# Editing a minibinder against a PaaI family thioesterase

The surface covered by the binder lay on the β-strands and an adjoining loop of a PaaI family thioesterase from Cryomorphaceae. It mixed charged and polar side chains with valines, an isoleucine, a tyrosine and a methionine. All structures and outcomes here were computed, and no affinity was measured.

Target sequence: MNEILKKYDKVNAFGALLGLELNVIEPGKVVYRMEITEKHLSNPAAAHGGAIASMMDGILGVSALSLATEKHRLVSTVEFKINYFAPIKLGDKLVGVGQVVFEGNRLISSEGTIYCENENMNVVCKGLGTFNSYPVEKNMMLGGEGDGD

Starting minibinder, 68 residues: SKLEEIAEQFAPVLRNAEALLERIKSGSISPEEARKKAPLITILFLDLLARLKKYLEEESEEGGEEEQ

The two are predicted to dock like this:
């Protein structure tokens, strides 16, 4: 994992709050794990859809980021979609796999699937996202716009 | 413990790998299904091996000792 990715993972306070565990398998391919505890629940019977969406955002976004940072680029989310297929409950052990499926000059698209490991790897969620890449040395914090270079 | 947690995560991946191998040997899995399952199992093994390697490196650096 390169230095930019290590810094991202280290400072991701929201990921730490959720208990997200990242592993970058290779640039453009990641695994995330998250166990559902009471803090993830929307009610006693089910995990909050927003908590699951946050896991998917990490899956899709870091797949793209891990590829972009190999070229000294960062990413920002253009959009992502998530489909929920099955209920997720307290104690479920989720594993998500993310992969880049398209890399253009500025746009990177990734797909993600979340499985419930304790339910025989049942697919509980799928997502697709598009991200804009930009040079890390650009003063994007000041300008906030993508660079096509 | 962290080691026990990692070991528990290995068990289902190993079972899925063994089941896949048995279906391949028996010819009861279609080539299409095999092409879907093998990459997923591979990724999950790589993930767990990386986690185990990291844990063992951290234990050896800190002189931690776990009974077996």
């Amino acid at each position: 994992m390169n230095e930019i990715l290590k810094k991202y993972d280290k400072v991701n306070a929201f990921g730490a709050l959720l208990g997200l565990e990242l592993n970058v398998i290779e640039p453009g391919k990641v695994v995330y794990r998250m166990e559902i505890t009471e803090k993830h629940l929307s009610n006693p019977a089910a995990a909050h859809g927003g908590a699951i969406a946050s896991m998917m955002d990490g899956i899709l976004g870091v797949s793209a980021l891990s590829l972009a940072t190999e070229k000294h680029r960062l990413v920002s989310t253009v959009e992502f979609k998530i489909n929920y297929f099955a209920p997720i409950k307290l104690g479920d052990k989720l594993v998500g796999v993310g992969q880049v499926v398209f890399e253009g000059n500025r746009l990177i698209s990734s797909e993600g699937t979340i499985y419930c490991e304790n339910e025989n790897m049942n697919v509980v969620c799928k997502g697709l996202g598009t991200f804009n890449s930009y040079p890390v040395e650009k003063n994007m914090m000041l300008g906030g716009e993508g660079d096509g270079d | 413990s962290k080691l026990e947690e990692i070991a528990e995560q290995f068990a289902p991946v190993l079972r899925n790998a063994e089941a896949l191998l048995e279906r391949i040997k028996s010819g009861s899995i279609s080539p299409e299904e095999a092409r879907k399952k093998a990459p997923l199992i591979t990724i999950l093994f790589l993930d767990l091996l990386a986690r185990l390697k990291k844990y063992l490196e951290e234990e050896s650096e800190e002189g931690g000792e776990e009974e077996q």

Each variant carried one edit to the binder and was compared with the current lead, the best design up to that point. The starting design was the first lead, although the calculation could not place it on the target with confidence.

## D47E

This edit lengthened an acidic side chain on the binder's second helix by one carbon. With the starting pose uncertain, D47 had no assignable contacts. Predicted binding was essentially unchanged, and the edit was dropped. The variant's placement was just as uncertain.

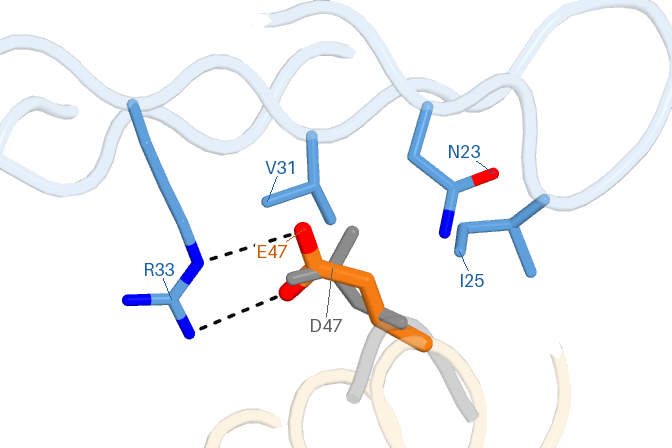
D47E near target N23, I25, V31 and R33, with the old side chain in gray, the new one in orange and target residues in blue. Dashes in these pictures mark polar contacts in a single prediction; a bond that most other predictions lack is treated as absent in the text.

## R51Q

R51, one turn further along and also without known partners, became a neutral glutamine. The variant was predicted to bind worse and was set aside. It had no reliable pose either, so contacts could not show whether the lost charge or the shorter reach mattered.

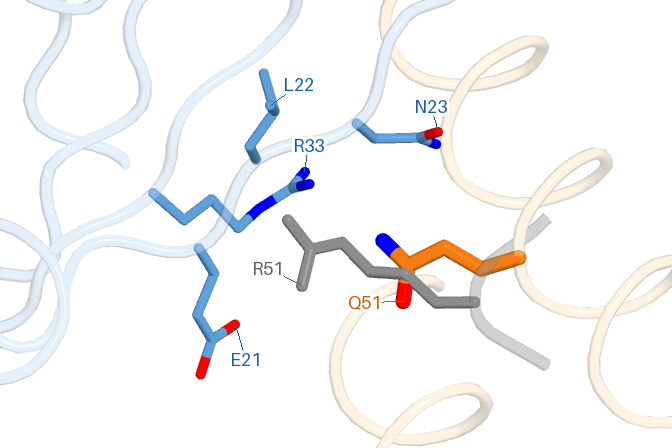
R51Q with target E21, L22, N23 and R33.

## P12N

Asparagine replaced P12 in the first helix, whose contacts were likewise unresolved. The edit was predicted to strengthen binding, and this variant became the current lead. The binder now had a credible pose, with N12 resting against target E117. Proline lacks a backbone amide hydrogen and tends to kink helices, so its removal may have helped as much as the new contact did.

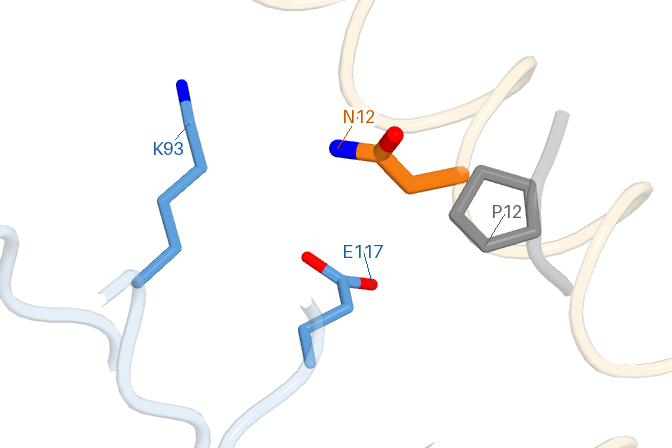
P12N with target K93 and E117.

## E5D

Binder E5 sat close to target E21, a like charge, and was shortened to aspartate. The calculation showed no real preference, so E5 stayed. D5 had no persistent contact with the target, suggesting that any repulsion it relieved had been minor.

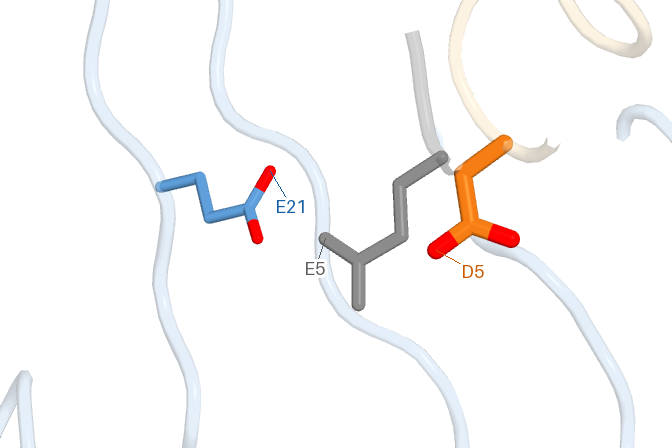
E5D with target E21.

## A50H

On the second helix, A50 only grazed target N23. Histidine in its place left predicted binding about where it had been and was not kept. H50 hydrogen-bonded to N23 and lay against N23 and I25. Those contacts may have merely repaid the cost of ordering and desolvating a larger polar side chain.

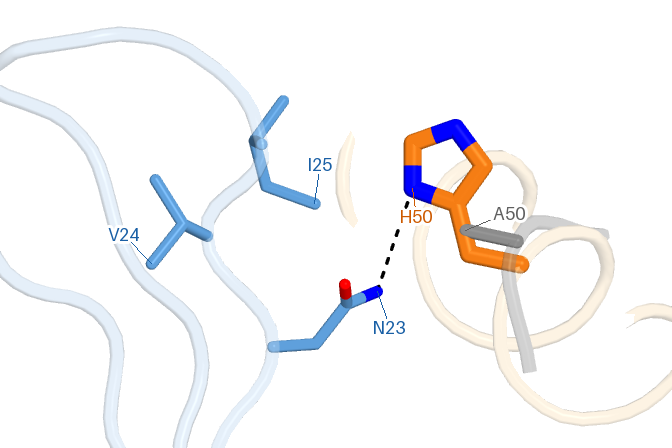
A50H with target N23, V24 and I25.

## R51A

In the current lead, R51 formed a salt bridge with target E21 and a hydrogen bond to its backbone, and lay against target R33 despite their shared charge. Cutting it to alanine was predicted to destabilize the complex severely, and the edit was rejected. The binder could no longer be placed reliably. Together with the glutamine result, this suggested that arginine's long, charged side chain anchored the helix.

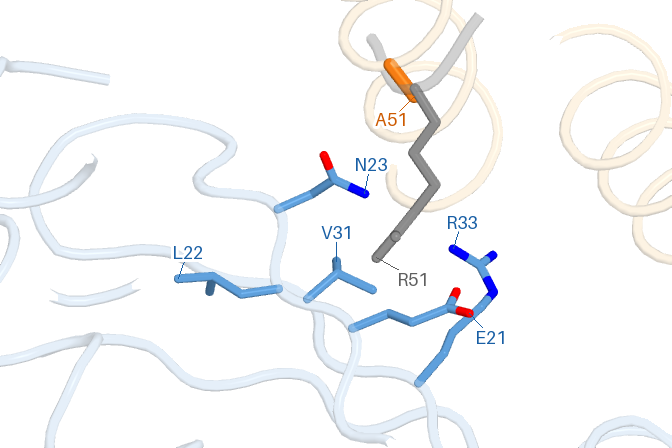
R51A with target E21, L22, N23, V31 and R33.

## Q9R

Q9, on the first helix, leaned on target R33 and was changed to arginine. The variant was predicted to bind about as well as the current lead, which was retained. R9 gained a salt bridge with target E21 but still lay against R33, now as a like charge. Attraction and repulsion may have roughly cancelled.

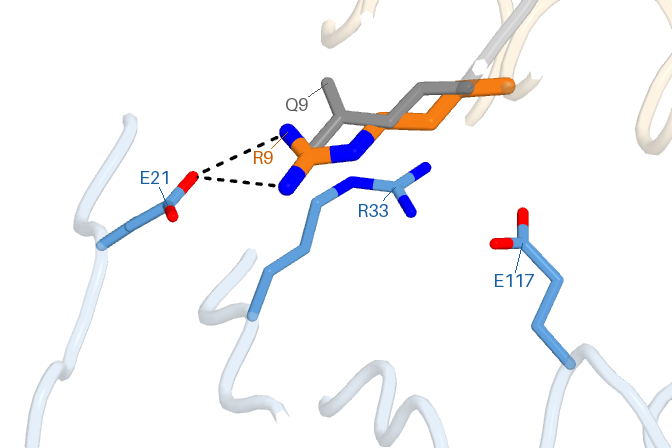
Q9R with target E21, R33 and E117.

## A50R

Arginine was tried in place of A50, with its light touch on target N23. The calculation neither favored nor disfavored the edit, and alanine remained. R50 hydrogen-bonded to the backbone of target V24 and I25 and rested on I25. As with histidine, extra contacts brought no gain, so this position appeared tolerant but peripheral.

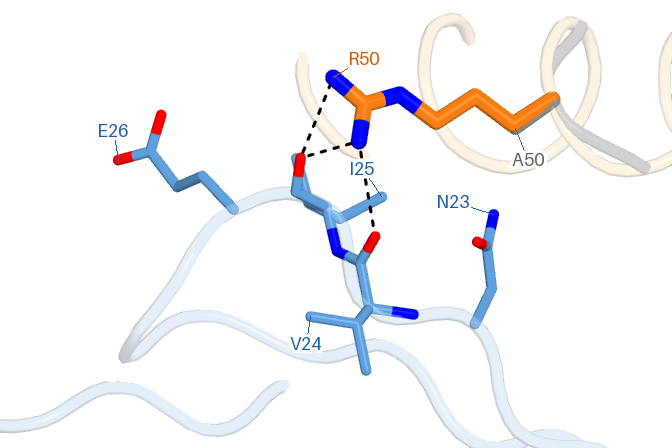
A50R with target N23, V24, I25 and E26.

## L48H

Binder L48, which just brushed target R33, was replaced by histidine. The calculation disfavored this variant, and it was discarded. Its pose was too uncertain to give contacts. The leucine's slight contact did not explain the loss, though a polar ring may have fitted poorly there or supported the helix less well.

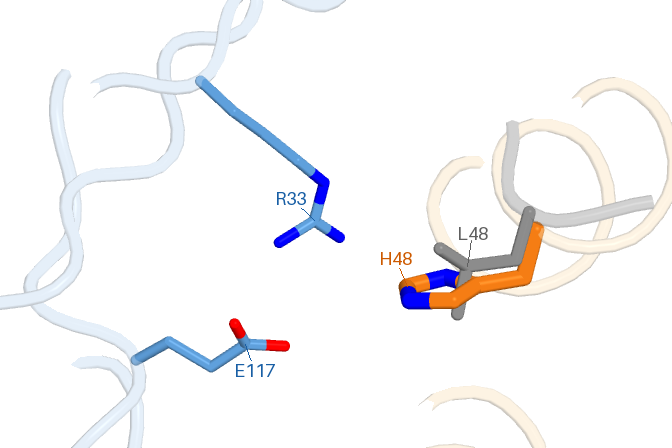
L48H with target R33 and E117.

## L44N

L44 lay against target M121 in a hydrophobic pairing and was exchanged for asparagine. Predicted binding became far worse, so leucine was kept. No dependable pose remained. Asparagine is shorter, polar and a poor helix former, and it probably could not replace the nonpolar surface that met the methionine.

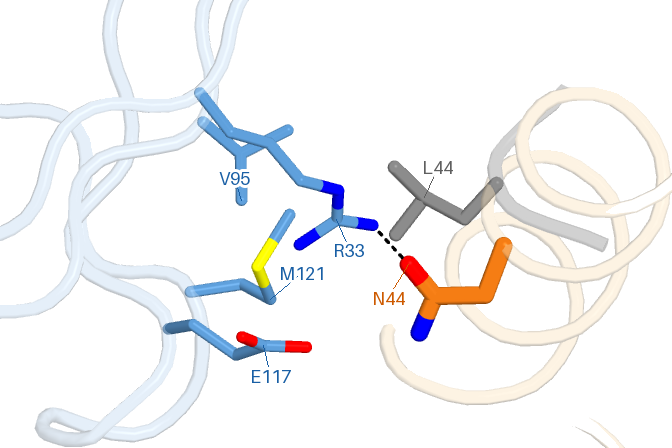
L44N with target R33, V95, E117 and M121.

## L48R

Arginine next took the place of L48 and its marginal contact with target R33. The edit was predicted to weaken binding and went no further. Again the binder's placement became unclear. Repulsion from R33 was possible, but histidine had also been disfavored, so losing the compact nonpolar leucine was the simpler inference.

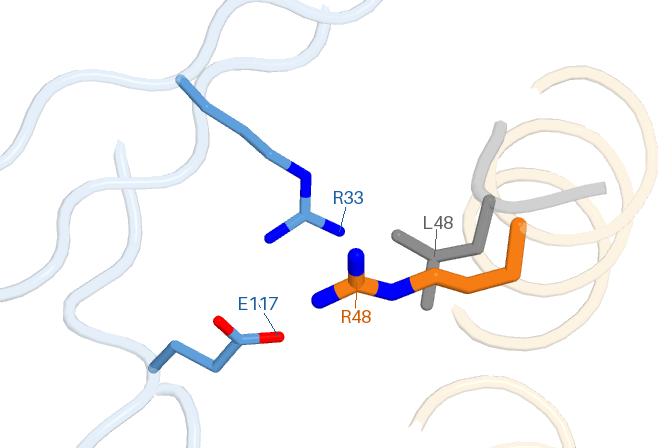
L48R with target R33 and E117.

## K2E

This edit reversed the charge of K2, which sat near the binder's N-terminus and had no lasting contact with the target. The variant was predicted to bind worse, and K2 stayed. E2 made no lasting contact either, leaving the result unexplained by contacts. Longer-range electrostatics may have contributed.

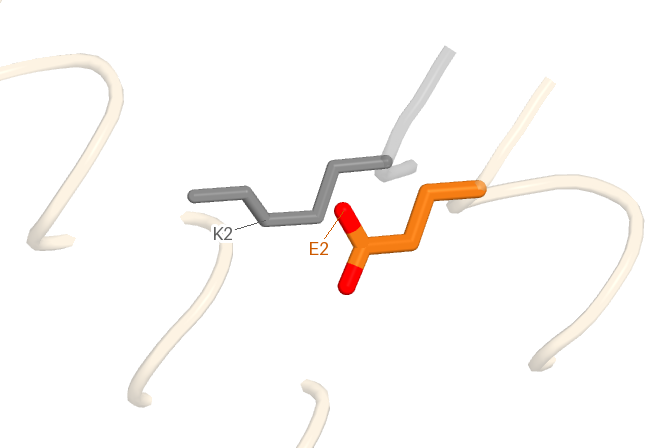
K2E, with no target residue close enough to be drawn.

## R51Y

Tyrosine replaced R51, which bonded to the side chain and backbone of target E21 and lay against R33. The calculation strongly disfavored the edit, and it was not adopted. The variant lacked a trustworthy pose. A large aromatic ring apparently could not stand in for a flexible, positively charged hydrogen-bond donor.

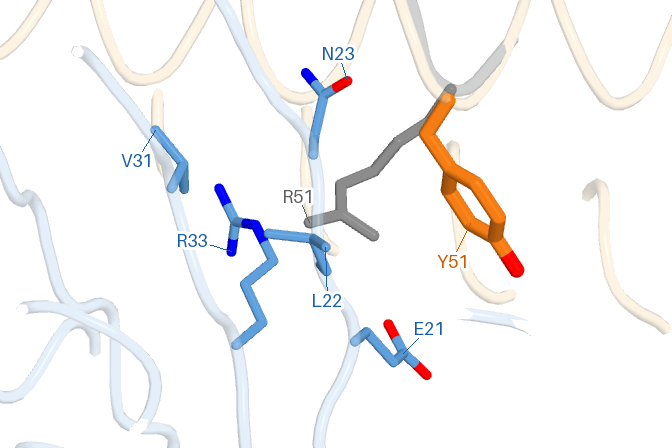
R51Y laid onto the earlier design's pose, with target E21, L22, N23, V31 and R33.

## N16Y

N16, on the first helix, only skimmed target N120 and M121 and was enlarged to tyrosine. This variant was predicted to bind far better and became the current lead, carrying P12N with it. Y16 settled against both residues, and binder L48 now made firmer contact with target R33. The broad ring probably covered surface that asparagine could hardly reach, seating the binder more closely.

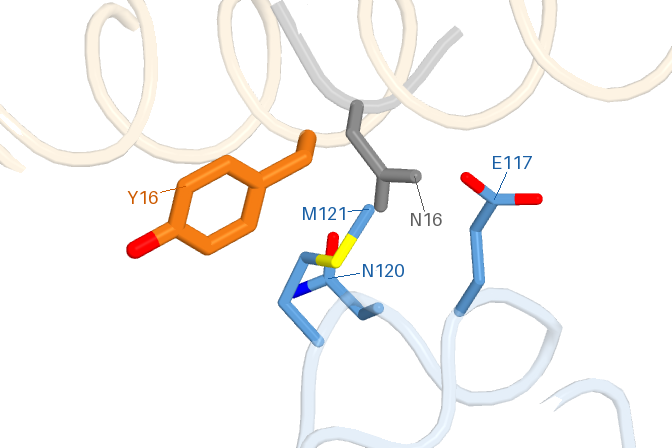
N16Y with target E117, N120 and M121.

## R51I

In the new lead, R51 kept its salt bridge and backbone hydrogen bond to target E21 and lay against both E21 and R33. Substituting isoleucine was predicted to destabilize the complex, so arginine was retained. I51 made only glancing contact with R33, and binder Q9 and L48 lost their packing against that residue. Like the other replacements here, isoleucine could not pair with the charge of E21, which seemed to help hold the surrounding interface in place.

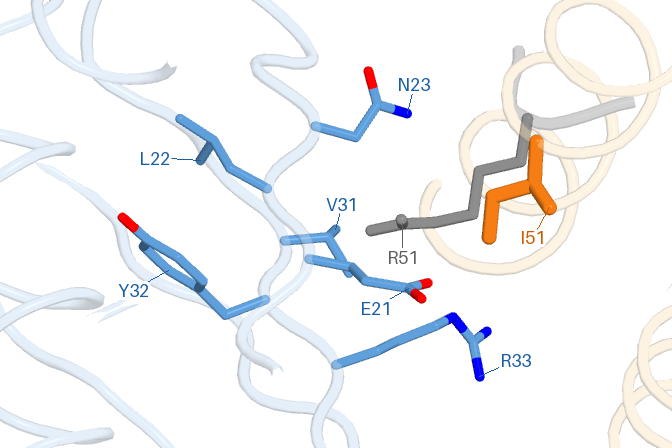
R51I with target E21, L22, N23, V31, Y32 and R33.

## Y16E

Y16, resting on target N120 and M121, was changed to glutamate. The edit was predicted to weaken binding greatly and was discarded. E16 held no consistent contact with the target. Binder E8 also lost a salt bridge with target K93, and Q9 came away from R33 and E117. Neither asparagine nor glutamate had matched tyrosine, suggesting that this spot suited a broad, largely nonpolar side chain that steadied the first helix.

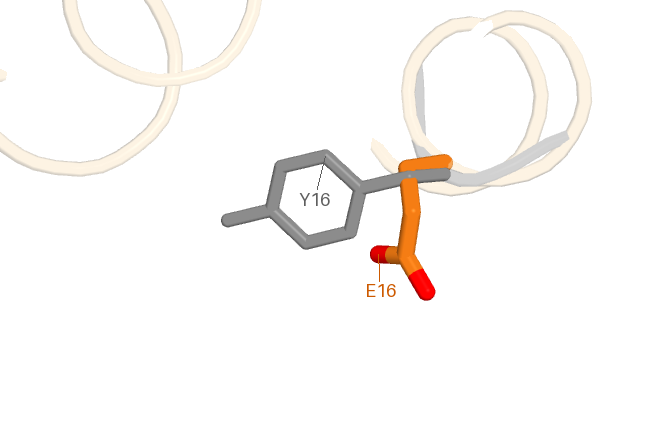
Y16E with the old binder laid onto the new pose, where no target residue is close enough to be drawn.

## Q9S

Q9, now lying against target R33 and E117, was shortened to serine. The calculation favored this variant, and it became the current lead. S9 hydrogen-bonded to both R33 and E117, although binder L46 lost its packing on target I25. A small hydroxyl can both accept and donate hydrogen bonds, and it probably fitted between these opposite charges better than the longer glutamine or arginine.

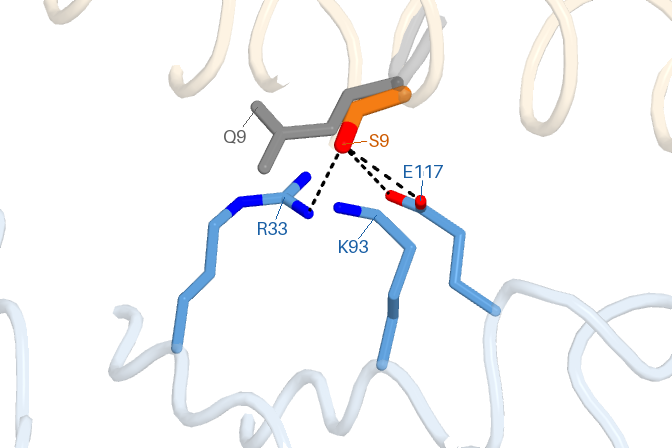
Q9S with target R33, K93 and E117.

## The best design

The best design was Q9S+P12N+N16Y. It was predicted to bind far better than the start and had a confidently modelled interface.

Final sequence: SKLEEIAESFANVLRYAEALLERIKSGSISPEEARKKAPLITILFLDLLARLKKYLEEESEEGGEEEQ

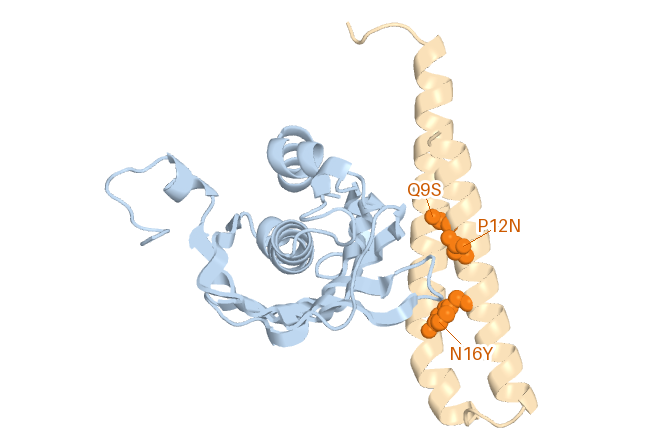
The whole final complex, with the target in pale blue, the binder in pale orange and the side chains that differ from the start as orange spheres.

## What this target wanted from a binder

The predictions favored a long, positively charged side chain at binder position 51. In the final model, R51 formed a salt bridge with target E21, hydrogen-bonded to the backbone of E21 and V31, and lay against R33. Glutamine, alanine, tyrosine and isoleucine were all disfavored there.

Around target M121, the predictions favored an aromatic ring at binder position 16 and leucine at 44. Leucine was also preferred at 48, against target R33. Near the target's R33 and E117, small neutral polar residues did best: S9 hydrogen-bonded to both, and N12, which removed a helical proline, hydrogen-bonded to E117.

Other contacts were less thoroughly tested. Binder D47 formed a salt bridge with target R33, hydrogen-bonded to N23 and lay on V31, but its only edit came before there was a reliable pose. Binder L40 on target Y115, I43 on V97 and E8 on K93 were never varied. K2 formed a salt bridge with target E21 in the final model, a possible reason to keep it positive.

The predictions argued against replacing R51, putting polar or charged residues at 44 or 48, placing an acid at 2 or 16, and keeping proline at 12. Larger side chains at 50, arginine at 9 and a shorter acid at 5 changed the contacts without improving predicted binding.